# Side-chain edits in a minibinder against a CHRD domain-containing protein

The target is a CHRD domain-containing protein from Bacteroidota, and the sequence used may represent a single domain of it.

Target sequence: MFLFSGCSPESQGVTSDEELRAHSKKRTYTTSLNGRNEVPSNESKGAGVAIVKISKDGNSIWYKVNTANVDDVWGAHFHLAPEGSNGGVVAALYANPDQPSGPANGVLAQGVITAEDVVGALAGDLDALIQAINDGMIYVNVHTEGIPSGELRGQL

The site is mainly a face of β-strands with adjoining loops. A 67-residue helical minibinder lies across it on its first two helices.

Starting binder sequence: QKEYTLDEPIEILAKLYAKYIEKYGAKKAEKFYKEFAENLDIAVEDEGNEDALEFMRALVEKYLKEQ

This is the structural model for those sequences.
Amino acid sequence: MFLFSGCSPESQGVTSDEELRAHSKKRTYTTSLNGRNEVPSNESKGAGVAIVKISKDGNSIWYKVNTANVDDVWGAHFHLAPEGSNGGVVAALYANPDQPSGPANGVLAQGVITAEDVVGALAGDLDALIQAINDGMIYVNVHTEGIPSGELRGQL
Amino acid sequence: QKEYTLDEPIEILAKLYAKYIEKYGAKKAEKFYKEFAENLDIAVEDEGNEDALEFMRALVEKYLKEQ
């Protein structure tokens, strides 16, 4: 006797609790990048735009960083800290310490972060990184040879 | 064939923002960016929508002309 011949349950017509929660979660973040947002602020005339999209399933974060009027970028990162404070690297978005970019006018970096790309205080924990983004605890910055501590910054 | 993307509008936005920083300083340029950011957020959220991409491109062209 088995199995079924079964009835199929009806499961349509209603939005699940998970679907409702997914619609309420913010998954897209954008920010300007500039020198005034760095800590301490600097006088860079450069600028950038960072775009971050958290996947619907929560298993990846897509990012894109554009810059203008900056030179010799060797790194760009997500850092863990609130606005106005400095914190450690939790993901690399661009890393070329041996051959910096030269003039960087356009797309600096674009890619996808998964749990194995998360480092530092949140190492391996993509859910913690996503929560930190949602809580306003993640900033993007851009490191150049001219200002190695960070030339451009923006909070997600 | 070319597809509509946000690549060119975002590149132009970064360049406009840099020009605003040079001309007005970063504090005033941030006010410009925040007004622009609302439309950028809409276009990014609705990625793949050709109307949203065209709106973003038109907005960038408007701000280029107002420079």

On the target, V49 and I51 offer a hydrophobic patch, T28, T30, S32 and N34 offer hydrogen bonds, and K26, R27, R36, K45, K53 and K64 supply positive charge. All structures and binding changes here come from prediction, not laboratory measurement. Each variant is built on and compared with the working design, the best one up to that point.

## 1. E11Y and E22Q

Together, E11Y and E22Q are predicted to weaken binding greatly. Binder E11 rests on target G106, and the tyrosine extends this contact to N105. Binder Q22 largely gives up the packing that E22 makes against target K45. Both edits remove negative charge facing a basic site, a possible cause, although their effects cannot be separated.

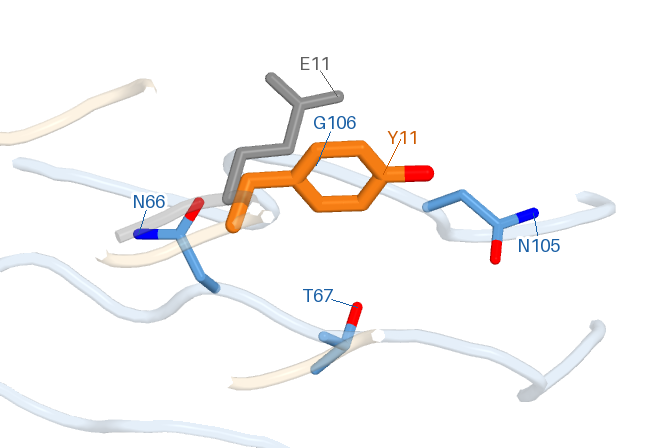
E11Y is shown with target N66, T67, N105 and G106, with the old side chain in gray, the new one in orange and target residues in blue. Each close-up shows one of several predicted models, with close polar atoms joined by dashes; the discussion ignores those that don't recur across predictions.

## 2. E11Y and Y17F

With E11Y and Y17F, the modelled interface deteriorates sharply. Binder Y11 again reaches target N105. Binder Y17 hydrogen-bonds to target S32 and N34, whereas phenylalanine, lacking the hydroxyl, keeps only the packing on A47. Losing those bonds plausibly matters, but E11Y, shared with the first variant, could also be responsible.

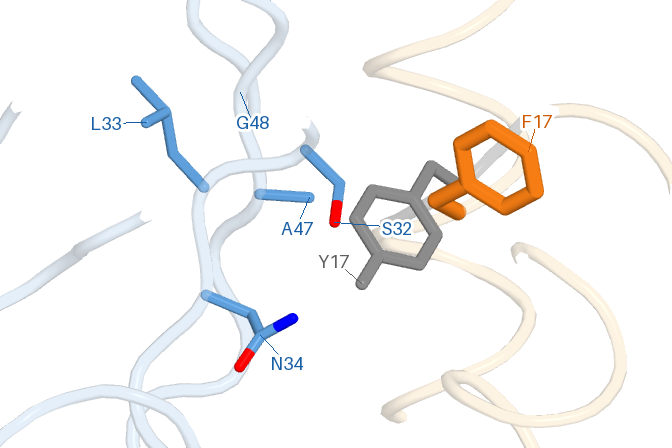
Y17F is shown with target S32, N34 and A47.

## 3. A18I and E30Q

The pair A18I and E30Q is computed to be highly unfavorable. No reliable pose emerges, so the new contacts are unknown. Binder A18 sits against target A68, where isoleucine may be too bulky, while binder E30 only brushes target S32 and N34. Either edit could be at fault.

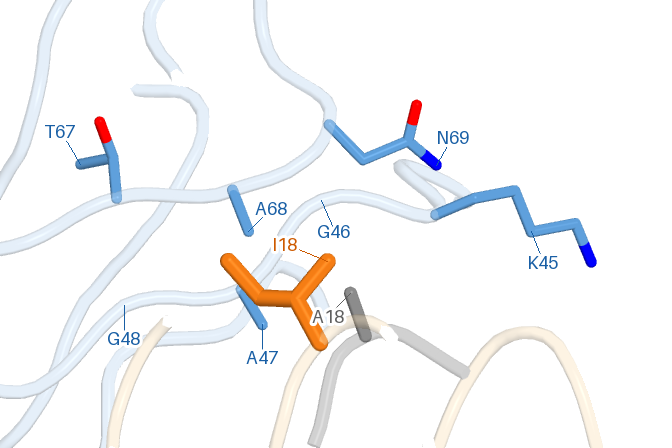
A18I, overlaid on the earlier design's pose, is shown with target K45, A47, A68 and N69.

## 4. A26V

The predicted effect of A26V is neutral. In helix 2, binder A26 touches target R36. Valine keeps this contact and adds N34, to which binder E30 also gains a hydrogen bond. The extra bulk appears to fit without bringing a benefit, and the starting sequence remains the working design.

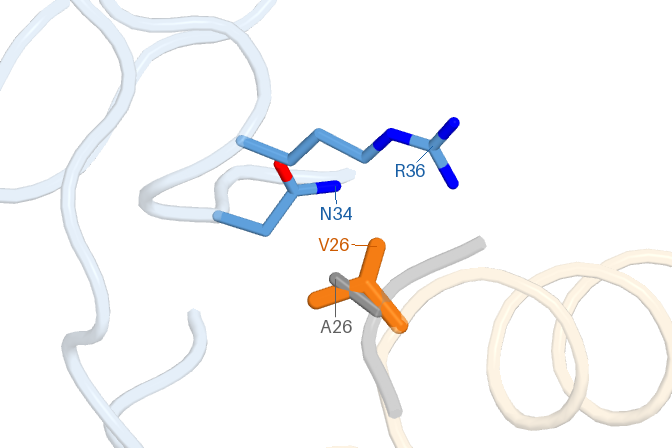
A26V is shown with target N34 and R36.

## 5. A14V and D41E

Combining A14V with D41E is predicted to strengthen binding. Binder A14 hardly reaches the target, but valine packs against target G48, V49, N66, T67 and A68, while binder I10 and L13 lose contact with V49.

In helix 2, D41 hydrogen-bonds to target T30. The longer glutamate keeps that bond, adds one to the T30 backbone, packs on T28 and T30, and forms a salt bridge with target K26. Binder Y33 also gains a hydrogen bond to target T30, and binder E45 a salt bridge with target R27. Fuller packing and longer polar reach may both contribute, and both edits enter the working design.

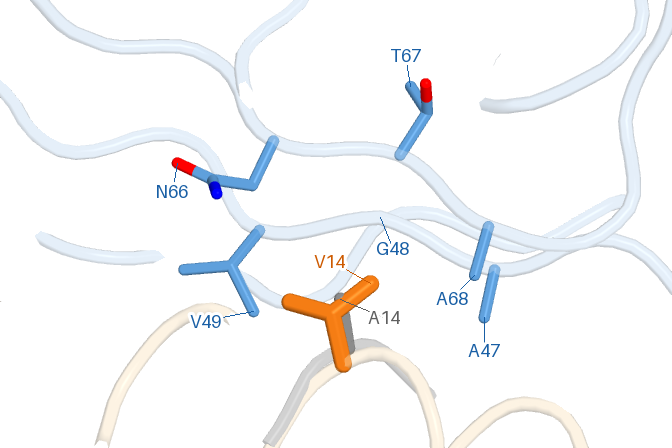
A14V is shown with target G48, V49, N66, T67 and A68.

## 6. E22R and L40R

The variant carrying E22R and L40R is predicted to weaken binding severely, and it yields no dependable pose. Binder E22 lies near target K45, so arginine there could be repelled. Binder L40 covers target T30 and I51, where a charge would probably be costly to bury. Neither explanation is tested separately.

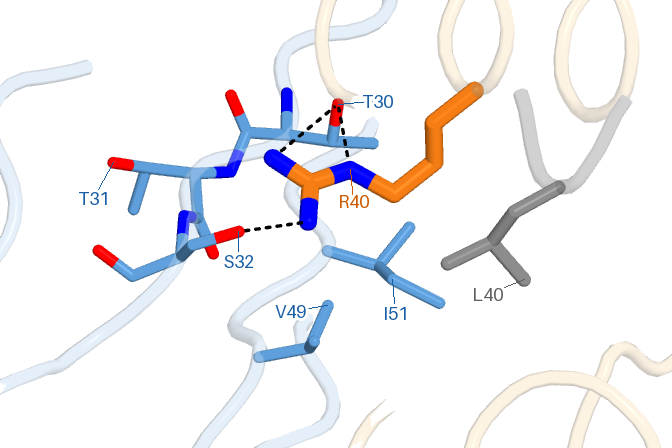
L40R is shown with target T30, V49 and I51.

## 7. E41S and V44M

For E41S with V44M, the predicted effect is strongly negative. Serine at binder position 41 loses the salt bridge to target K26 and the hydrogen bonds to T30. Methionine at 44 keeps target I51 and the backbone hydrogen bond to K53, but trades T28 for W62. Both edits loosen contact around target T28, which may account for the loss.

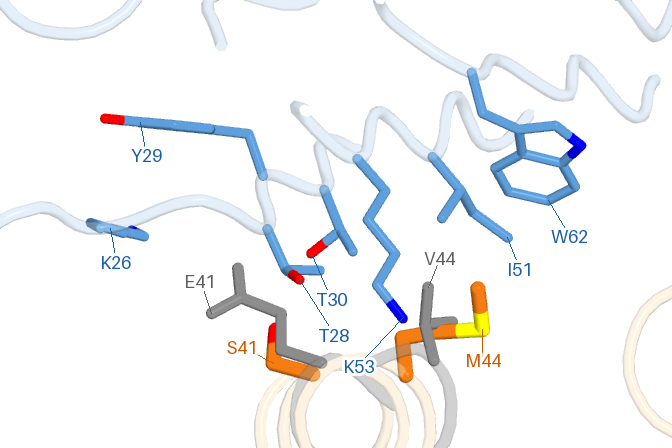
E41S and V44M are shown with target K26, T28, T30, I51, K53 and W62.

## 8. Y33V and E41D

Y33V and E41D are jointly computed to be very unfavorable. Binder Y33 hydrogen-bonds to target T30 and the T31 backbone and packs on T31, S32 and V49, while valine touches only S32. Binder D41 retains a hydrogen bond to target T30 but no longer reaches K26. Both side chains seem too short to maintain the network around T30, though the share of each is unknown.

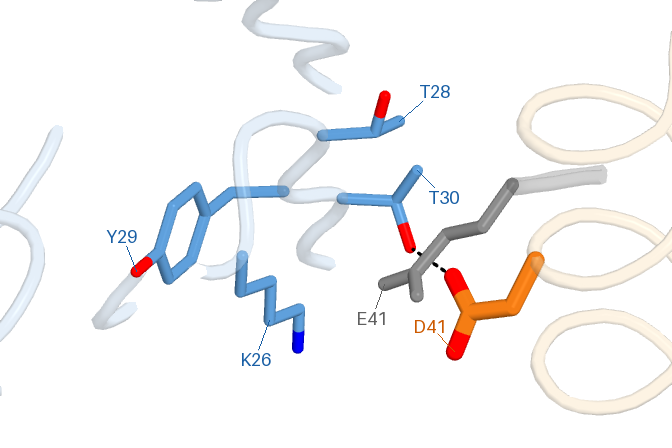
E41D is shown with target K26, T28 and T30.

## 9. A26V with V14 and E41 in place

Applied to the current working design, A26V leaves predicted binding essentially unchanged. Alanine at binder position 26 already touches target N34 and R36, and valine meets the same residues, while neighboring binder K27 loses its packing on R36. The edit is not kept.

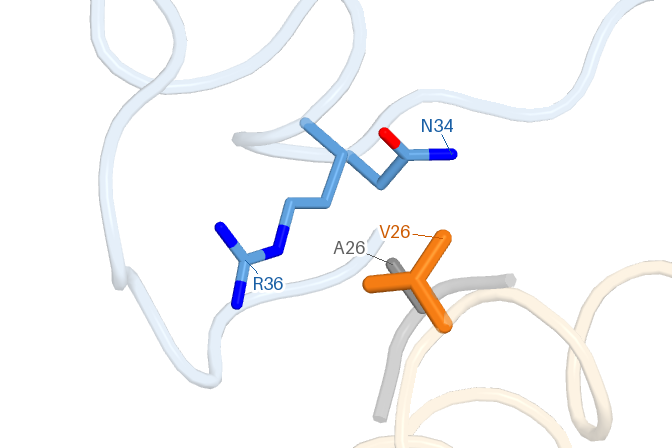
A26V is shown beside target N34 and R36.

## 10. E30R

On its own, E30R makes the modelled interface deteriorate markedly. Binder E30 hydrogen-bonds to target S32, whereas arginine bonds to N37, and binder Y17 picks up a bond to S32. The charge reversal may be costly near target R36, or the longer side chain may fit poorly. The new hydrogen bonds evidently do not compensate.

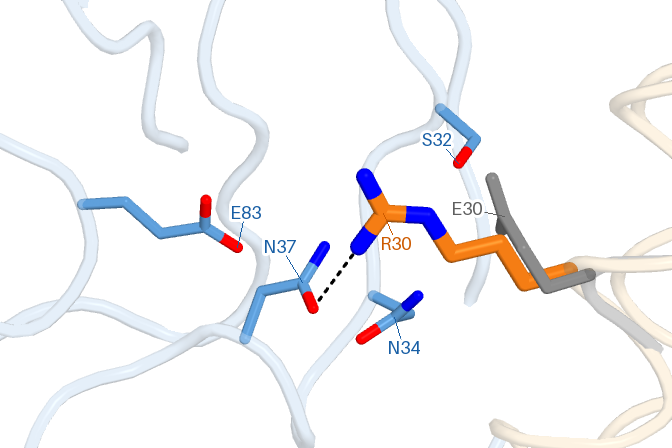
E30R is shown with target S32, N34, N37 and E83.

## 11. K27E and A29G

K27E with A29G produces no appreciable change in predicted binding. Binder K27 packs on target R36 despite their like charges. Glutamate removes that repulsion but scarcely contacts R36 and forms no salt bridge. Binder position 29 stays off the target, though glycine could loosen helix 2. The edits may be individually minor or may cancel, and neither is retained.

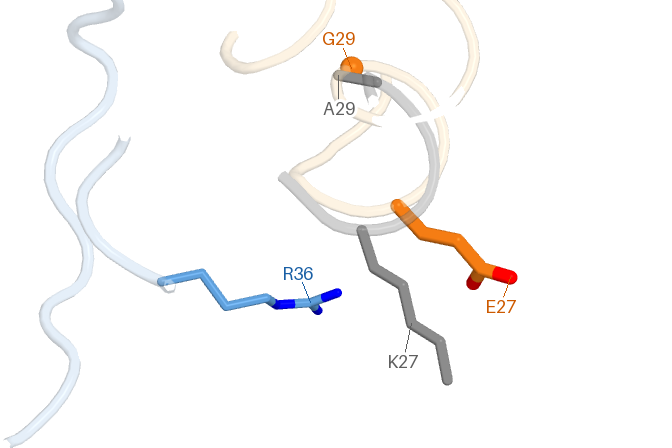
K27E and A29G are shown with target R36.

## 12. E11L and E41M

The predicted effect of E11L with E41M is negative. Binder L11 only grazes target G106. Methionine at 41 has roughly the reach of glutamate, but makes neither the salt bridge to target K26 nor the hydrogen bonds to T30. Length alone therefore seems insufficient there, although the edit at 11 may contribute.

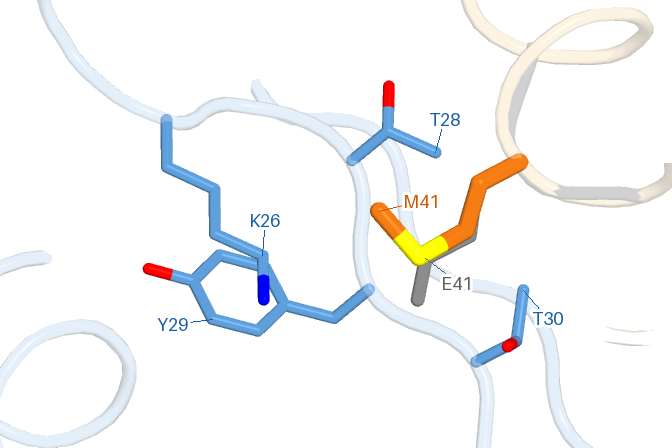
E41M is shown with target K26, T28 and T30.

## 13. Y17K

The single edit Y17K is predicted to weaken binding drastically, and the complex cannot be modelled with confidence. Binder Y17 packs on target S32 and A47 and hydrogen-bonds to N34. Lysine replaces its flat ring and hydroxyl with a flexible, charged chain. Together with the Y17F variant, this suggests that both features of tyrosine are useful.

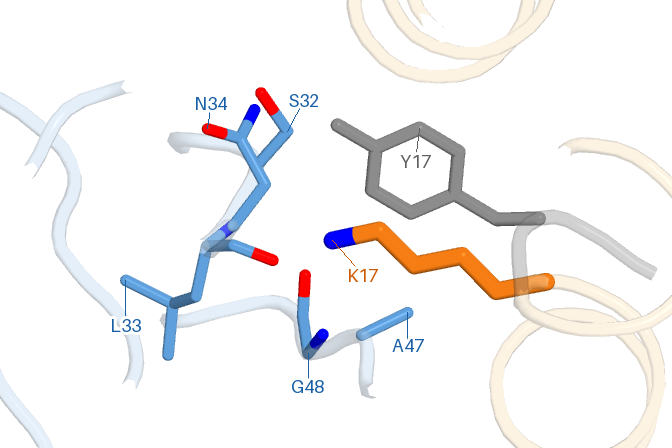
Y17K, overlaid on the earlier design's pose, is shown with target S32, N34 and A47.

## 14. K31A and F55A

With K31A and F55A, the modelled interface improves. Neither binder position, in helices 2 and 3 respectively, makes a stable target contact before or after, so contacts do not explain the gain. Lower positive charge or altered helix packing might act indirectly. Both edits are carried forward.

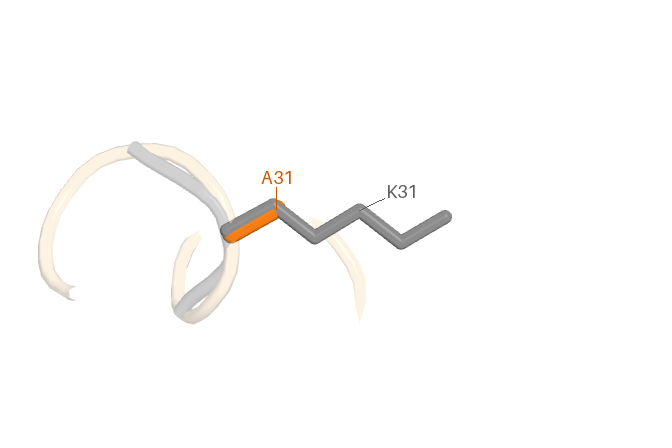
K31A is shown, with no target residue close enough to draw.

## 15. D7L and E41L

D7L with E41L is computed to be strongly unfavorable, leaving no trustworthy pose. In the working design, binder D7 and E41 form salt bridges with target K64 and K26, respectively. Leucine can form neither these nor the hydrogen bonds to target T30, so the variant probably loses a polar anchor on each contacting helix.

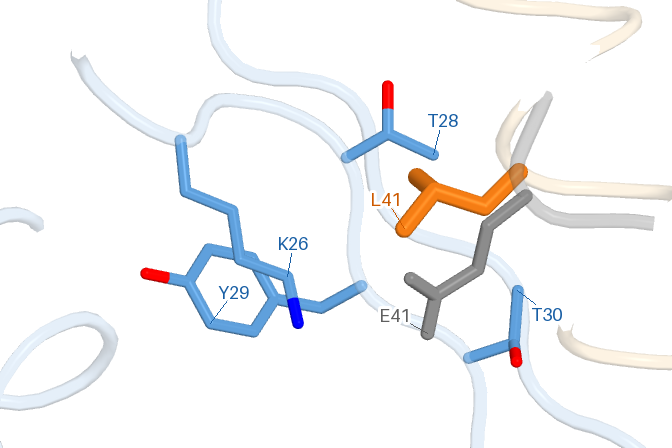
E41L, overlaid on the earlier design's pose, is shown with target K26, T28 and T30.

## 16. E41L and V44M

Pairing E41L with V44M has a large negative predicted effect, and again the pose is uncertain. Leucine removes the carboxylate that engages target K26 and T30, while methionine replaces a compact valine seated among target T28, I51 and K53. Every replacement of E41 accompanies a predicted loss, which points to its importance, but each comes with a second edit.

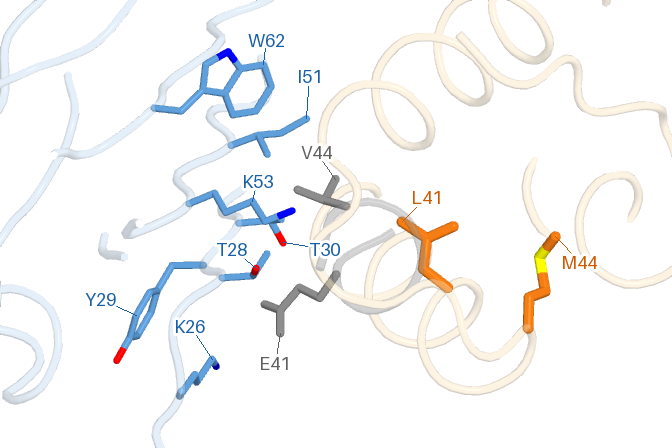
E41L and V44M, overlaid on the earlier design's pose, are shown with target K26, T28, T30, I51 and K53.

## 17. P9L

P9L is computed to be favorable. Neither proline nor leucine at binder position 9 makes a lasting target contact. Proline lacks the backbone NH used in helical hydrogen bonding, so leucine may steady the part of helix 1 that presents D7 and I10. The edit joins the working design.

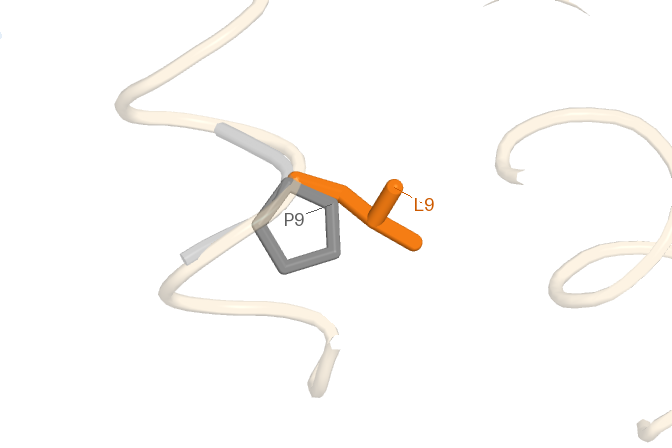
P9L is shown, with no target residue near enough to draw.

## 18. E45Q

The modelled interface is about equally good with E45Q. Glutamine at binder position 45 keeps the packing and hydrogen bond with target T28 and the backbone bond to K53. The salt bridge with target R27 disappears, as does the bond from binder E41 to the T30 backbone, so both appear dispensable here. The working design keeps E45.

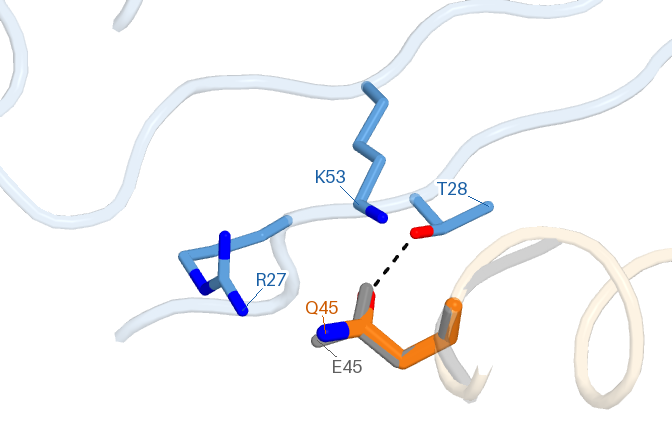
E45Q is shown with target R27, T28 and K53.

## The resulting design

The best design is variant 17, which carries P9L, A14V, K31A, D41E and F55A. Its interface is modelled with confidence, and it is predicted to bind far better than the starting design.

Final binder sequence: QKEYTLDELIEILVKLYAKYIEKYGAKKAEAFYKEFAENLEIAVEDEGNEDALEAMRALVEKYLKEQ

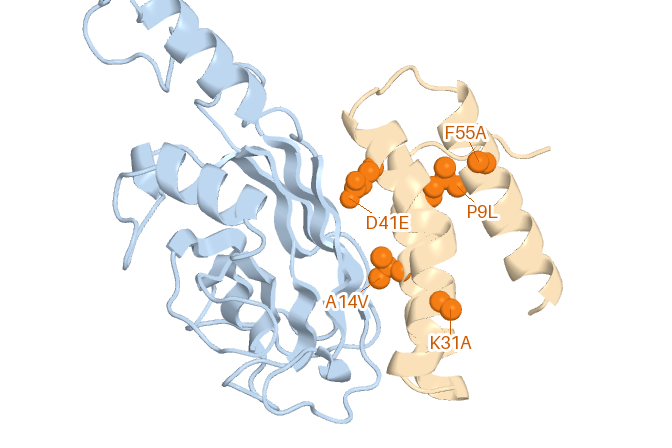
The final complex is shown with the target in pale blue, the binder in pale orange and the side chains that differ from the start as orange spheres.

## What the predictions favor

On binder helix 1, the predictions favor a compact hydrophobic residue at 14, valine, against target V49 and its neighbors, and tyrosine at 17 over target S32, N34 and A47. On helix 2, they favor glutamate at 30 near target S32 and glutamate at 41, which spans target K26 and T30. The evidence for 14 and 41 comes only from paired edits.

Paired edits also suggest keeping binder D7 opposite target K64, glutamates at 11 and 22, a small residue at 18, tyrosine at 33 beside target T30, and L40 and V44 near target I51. Binder position 26 tolerates valine, and 45 tolerates glutamine. Away from the interface, the predictions prefer leucine to proline at 9, and alanines at 31 and 55 as a pair.

The clearest things to avoid are lysine at 17 and arginine at 30. More tentatively, the predictions disfavor bulkier residues at 18 and 44, a charge at 40, and any shortening or neutralizing of E41.